# Fitting a helical minibinder to a bacterial surface protein

This site mixes greasy methionine, valine and alanine side chains with acids and amides, so a binder has to bury nonpolar surface without stranding polar groups. The target is a bacterial secreted and surface protein, possibly one domain of it.

Target sequence: MRTLTKSLLTASILGLGTAASAQMAEIQNGEALSADATIAENAMQVQNFSTLVAAVQAAGLAEDLMGPGPFTVFAPTDEAFARLPEGTLDNLLLPENAASLETLLRAHVVPGYIGAAEIEAGLDGAMPTGGETTLQMLDDRLYARTLTAGENIYFEENGDAIEIAAEVESADQVISPEARIIATDIMSSNGVIHVIDGVLMPQM

Starting 78-residue minibinder: SDEVKEKVRELRKELRDALEEVIAALKERREGNPKIENLYDNAKSIFDLLEAGGFNTVTDLRLALGIVKFLALFLERQ

All structures and outcomes here are computed rather than measured. Each trial edits the baseline, meaning the best binder so far.

## Trial 1

Phe74→Tyr edits a helix 3 ring lying against target Glu41 and Met44. It comes out ahead in the prediction and becomes the baseline. Tyrosine keeps both contacts and hydrogen-bonds to Glu41, so its hydroxyl probably helps by partnering the acid without sacrificing packing.

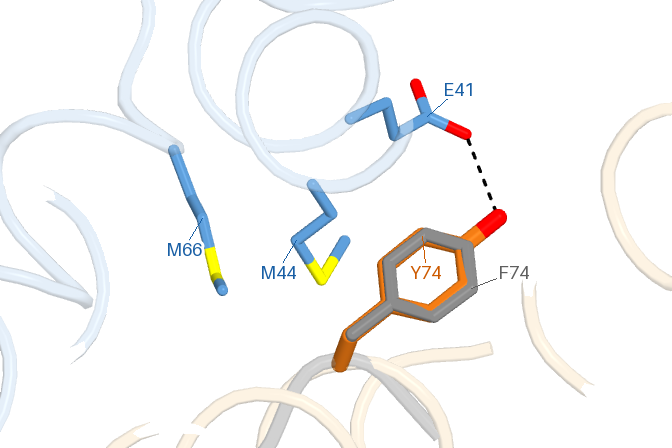
Phe74→Tyr, with the old side chain gray, the new one orange, and target Glu41, Met44 and Met66 blue. Each close-up shows one of several predicted models, with close polar atoms joined by dashes; the description keeps to bonds found in a majority of the models.

## Trial 2

Ser45→Val + Thr59→Glu replaces a helix 2 serine grazing target Leu9 and a helix 3 threonine hydrogen-bonded to target Asp90. Predicted binding is far worse, and the baseline stays. No reliable pose emerges. Repulsion between the new glutamate and Asp90 is plausible, but neither edit is isolated.

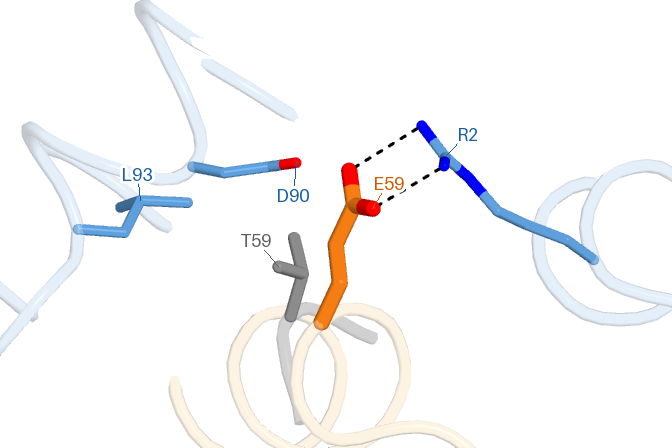
Thr59→Glu with target Arg2, Asp90 and Leu93.

## Trial 3

In Lys35→Ile + Leu71→Tyr, the helix 2 lysine touches target Ala32 and makes a backbone hydrogen bond to Gln45, while the helix 3 leucine skims target Met44. The variant is expected to be a stronger binder, and both edits carry forward.

Ile35 rests against target Glu41 and Gln45, Tyr71 covers target Met44, and binder Arg77 gains a salt bridge to target Glu63. Fuller packing at either edited position could explain the gain.

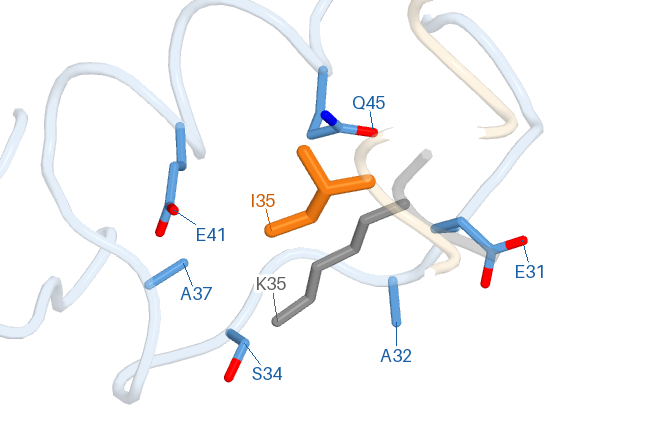
Lys35→Ile with target Ala32, Glu41 and Gln45.

## Trial 4

Ile35→His + Thr59→Arg + Asp60→Leu alters, respectively, the packing against target Glu41 and Gln45, the hydrogen bond to Asp90, and a faint contact with Leu14. It comes out far behind in the prediction and is dropped. Its placement is uncertain. Losing Thr59 is again a possible cause, confounded by the other edits.

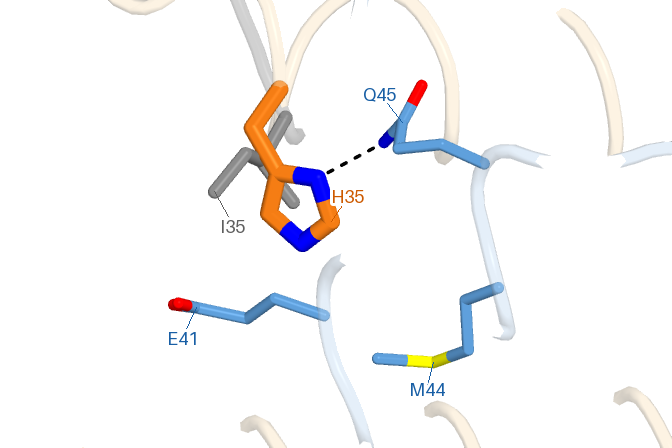
Ile35→His with target Glu41, Met44 and Gln45.

## Trial 5

Ile35→Thr changes only the residue against target Glu41 and Gln45. This variant is predicted to bind worse, so isoleucine stays. The pose shifts, and threonine keeps just the Glu41 contact. Both residues are beta-branched, which suggests that isoleucine's extra nonpolar reach matters.

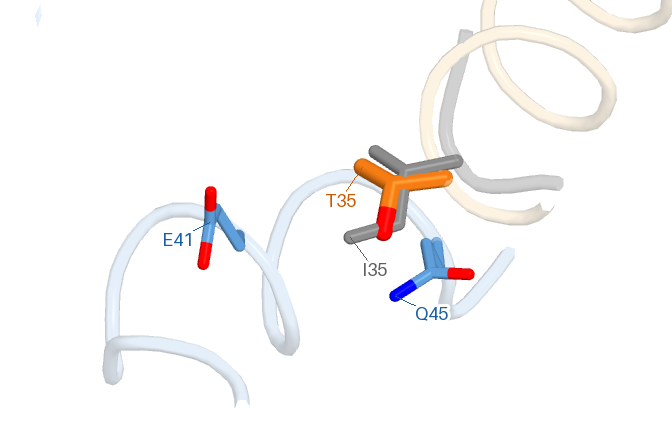
Ile35→Thr with target Glu41 and Gln45.

## Trial 6

Asn38→Leu + Leu39→Tyr + Phe70→Leu spans two helices. On helix 2, Asn38 hydrogen-bonds to target Gln45 and Leu39 touches target Met44. On helix 3, Phe70 occupies a pocket of target Ala40, Met44, Val53, Val56, Gln57, Ala62 and Met66.

A much weaker binder is expected, and the baseline holds. No dependable pose shows why, although leucine may underfill the pocket.

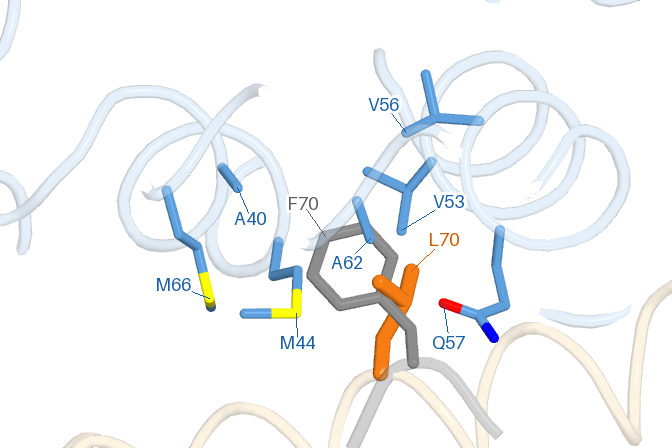
Phe70→Leu with target Met44, Val53, Val56 and Met66.

## Trial 7

Ile35→Arg + Phe70→Leu + Tyr74→Met replaces the isoleucine beside target Gln45, the pocket ring, and the tyrosine bonded to target Glu41. The prediction puts it far behind, and nothing is kept.

In a shifted pose, Arg35 hydrogen-bonds to the backbone of target Ala32 and Glu41. Leu70 reaches only target Met44 and Val53, and Met74 preserves packing without the hydrogen bond. Together, the losses seem to outweigh the new bonds.

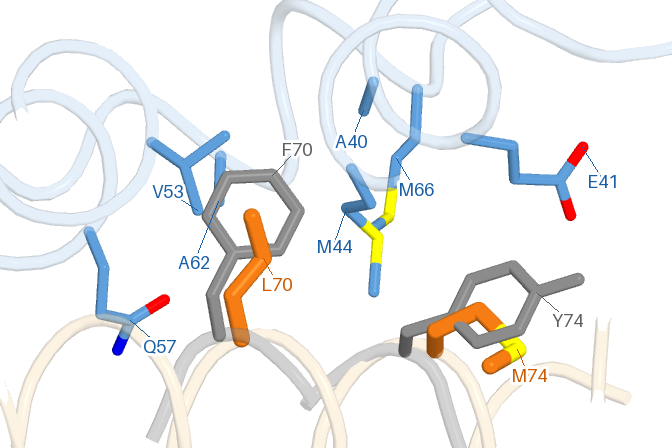
Phe70→Leu + Tyr74→Met with target Glu41, Met44, Val53 and Met66.

## Trial 8

Ile67→Phe edits a helix 3 residue touching target Leu14, Ser50 and Ala54. The variant is predicted to bind far worse and is set aside. It has no convincing placement, perhaps because a rigid ring cannot fit where isoleucine sits.

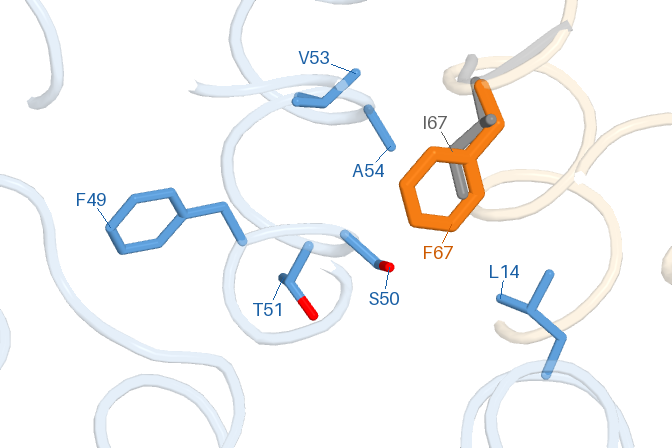
Ile67→Phe laid onto the baseline pose, with target Leu14, Ser50 and Ala54.

## Trial 9

Asp41→Ala + Leu63→Gln + Ile67→Leu changes a helix 2 aspartate brushing target Lys6, a helix 3 leucine against target Thr51, Ala54 and Leu93, and the isoleucine beside target Ser50. It comes out behind in the prediction, leaving the baseline unchanged.

Ala41 has no lasting contact, Gln63 retains only target Leu93, and Leu67 moves to target Val53. Poorer nonpolar packing along helix 3 is a likely cost.

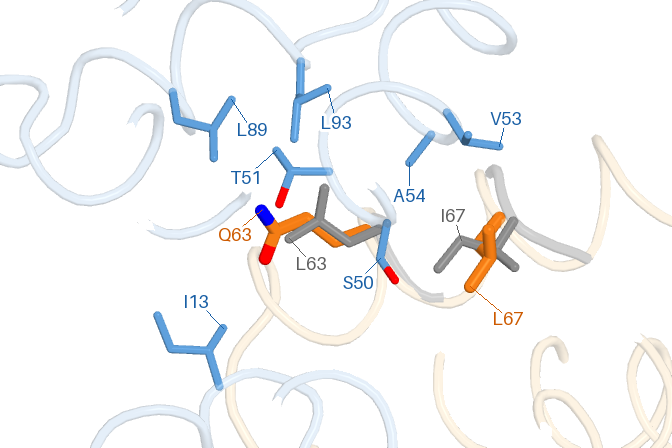
Leu63→Gln + Ile67→Leu with target Thr51, Val53, Ala54 and Leu93.

## Trial 10

Arg62→Tyr swaps the helix 3 residue leaning on Pro95 in a target loop. This is expected to be a much weaker binder, so arginine remains. Tyrosine still touches the proline, though the pose shifts. The contacts do not explain so large a drop.

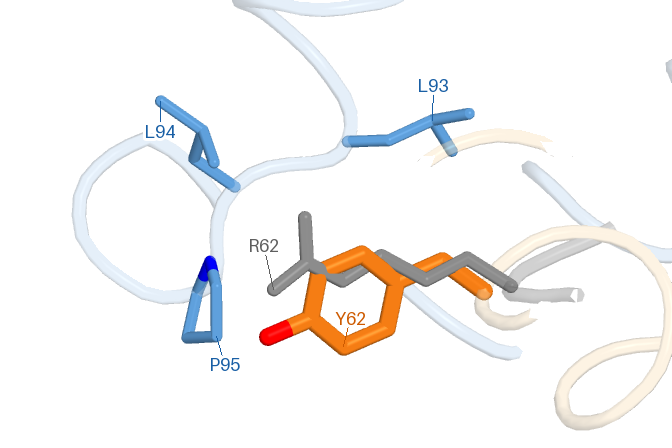
Arg62→Tyr with target Leu93, Leu94 and Pro95.

## Trial 11

Ser45→Glu adds charge where serine now grazes target Lys6. The variant is predicted to bind better and becomes the baseline. Glutamate only brushes target Gln47, while binder Arg77 trades its salt bridge for contact with target Met66. Attraction to Lys6 is possible, but these contacts give no clear explanation.

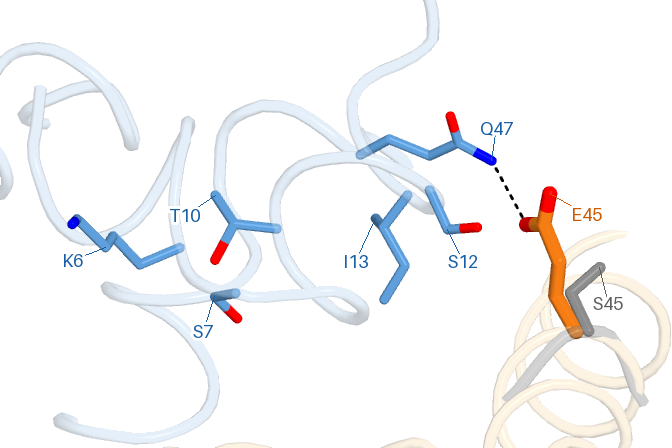
Ser45→Glu with target Lys6 and Gln47.

## Trial 12

Tyr74→Thr replaces the ring that covers target Glu41, Met44 and Met66 and hydrogen-bonds to the glutamate. It falls far behind in the prediction, and tyrosine stays. No trustworthy pose results. Threonine has a hydroxyl too, but probably lacks the reach to bond the acid or cover the methionines.

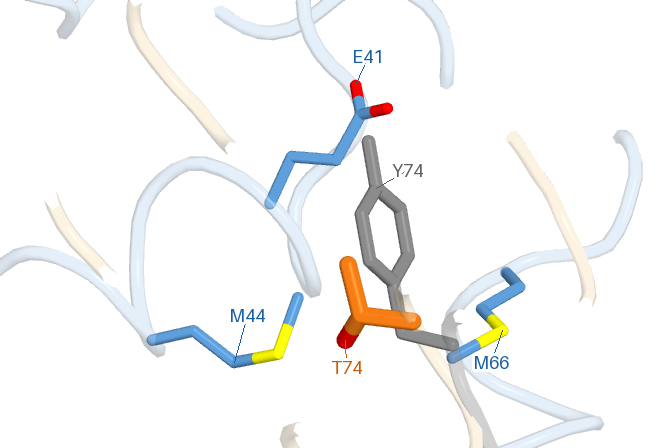
Tyr74→Thr laid onto the baseline pose, with target Glu41, Met44 and Met66.

## Trial 13

Asn38→Tyr + Asn42→Thr + Arg77→His edits residues that, respectively, hydrogen-bond to target Gln45, skim Met44 and Gln47, and rest on Met66. A stronger binder is expected, and all three edits carry forward.

Tyr38 lies against target Thr5 and Gln45 and hydrogen-bonds to the latter's backbone. His77 touches target Glu63 and Met66, while Thr42 has no steady partner. The new rings may supply useful packing, though no edit can be credited alone.

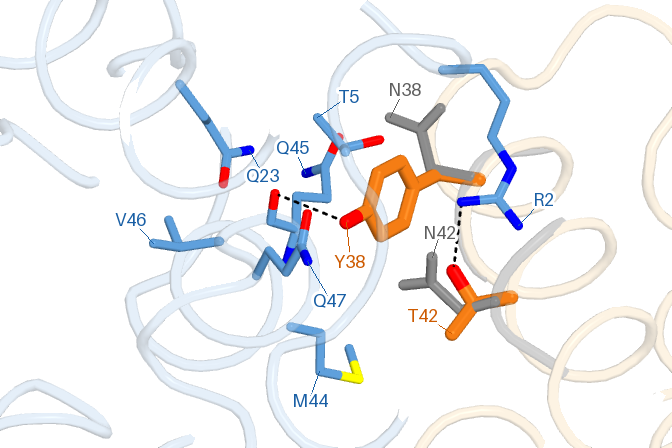
Asn38→Tyr + Asn42→Thr with target Thr5, Met44, Gln45 and Gln47.

## Trial 14

Leu39→Pro + Phe70→His changes the leucine on target Met44 and the neighbouring pocket ring. Binding is predicted to be far worse, and both edits are dropped. The pose is unresolved. Proline could disrupt helix 2, and polar histidine may suit the greasy pocket poorly.

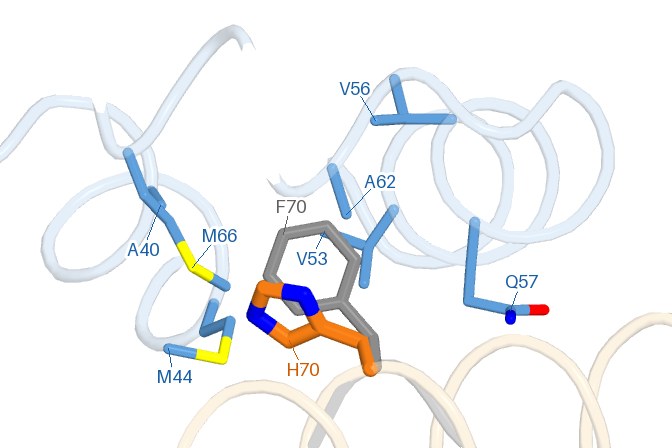
Phe70→His laid onto the baseline pose, with target Met44, Val53 and Met66.

## Trial 15

Thr42→Asn + Gly66→Ser + Phe70→Met replaces a threonine without steady contacts, a helix 3 glycine grazing target Ala54 and Gln57, and the pocket ring. The prediction leaves it well behind the baseline, which stays. With no reliable pose, crowding by serine and loss of the flat ring are both plausible causes.

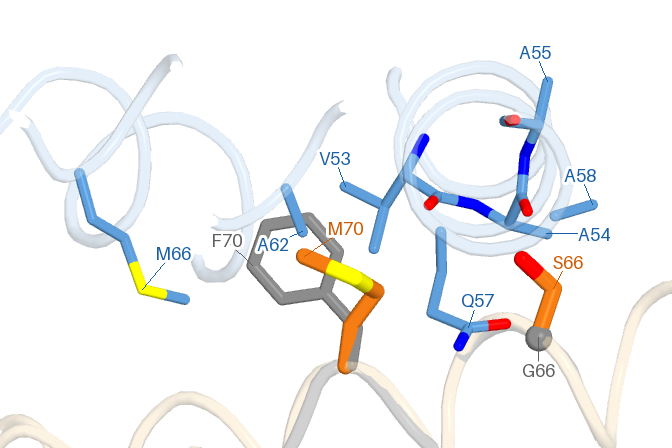
Gly66→Ser + Phe70→Met laid onto the baseline pose, with target Val53, Ala54 and Gln57.

## Trial 16

Phe70→Leu changes only the residue in the target's methionine and valine pocket. The variant is predicted to bind far worse, so phenylalanine remains.

Leucine keeps target Met44, Val53 and Gln57 but loses Ala40, Val56, Ala62 and Met66. An underfilled pocket is the likely cause, and new helix 2 contacts with target Lys6 apparently cannot compensate.

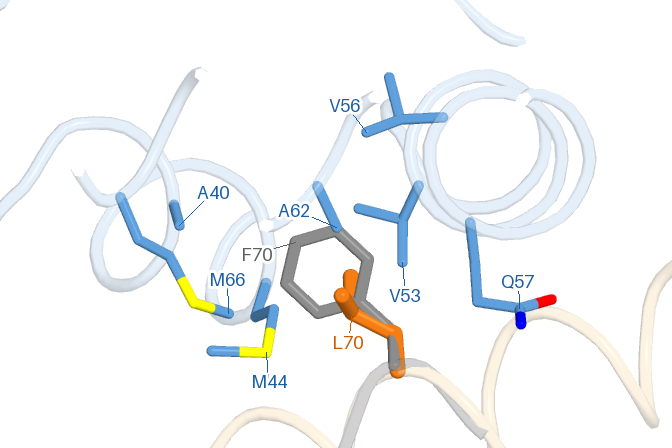
Phe70→Leu with target Ala40, Met44, Val56, Ala62 and Met66.

## Trial 17

Glu45→Ser + Phe70→Met replaces the glutamate now resting on target Lys6, along with the pocket ring. A far weaker binder is expected, and neither edit is kept. The variant cannot be placed confidently. Undoing trial 11 and putting a flexible chain in the pocket may both contribute.

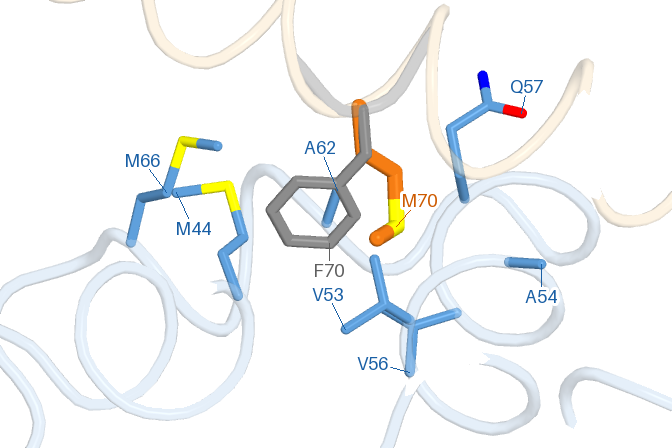
Phe70→Met laid onto the baseline pose, with target Met44, Val53 and Met66.

## What this target wants

The best design comes from trial 13 and is predicted to bind far better than the start, with a confidently modelled interface. It carries Lys35→Ile + Asn38→Tyr + Asn42→Thr + Ser45→Glu + Leu71→Tyr + Phe74→Tyr + Arg77→His.

Final sequence: SDEVKEKVRELRKELRDALEEVIAALKERREGNPIIEYLYDTAKEIFDLLEAGGFNTVTDLRLALGIVKFYALYLEHQ

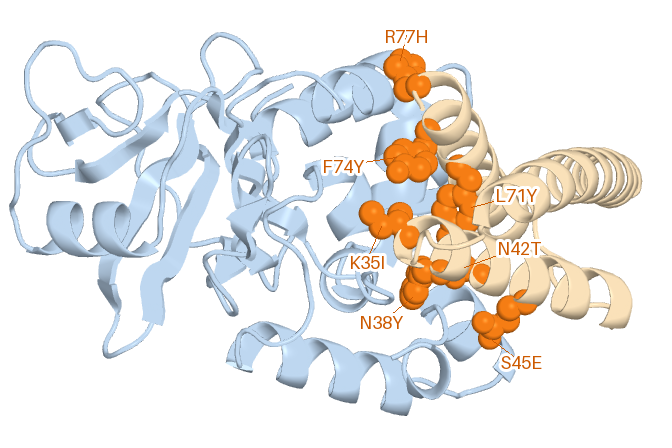
The final complex, with the target pale blue, the binder pale orange, and side chains differing from the start as orange spheres.

The predictions favor an interface built on binder helix 3. Phe70 fills the nonpolar pocket, while Tyr74 covers methionines and bonds to target Glu41. Single edits also support isoleucine over threonine at binder position 35, glutamate over serine at 45, arginine over tyrosine at 62, and isoleucine over phenylalanine at 67.

Evidence from combined edits more tentatively favors rings at 38, 71 and 77, leucine at 63, and Thr59 as the partner of target Asp90. The predictions argue most strongly against shrinking the residues at 70 and 74 or adding aromatic bulk at 62 and 67.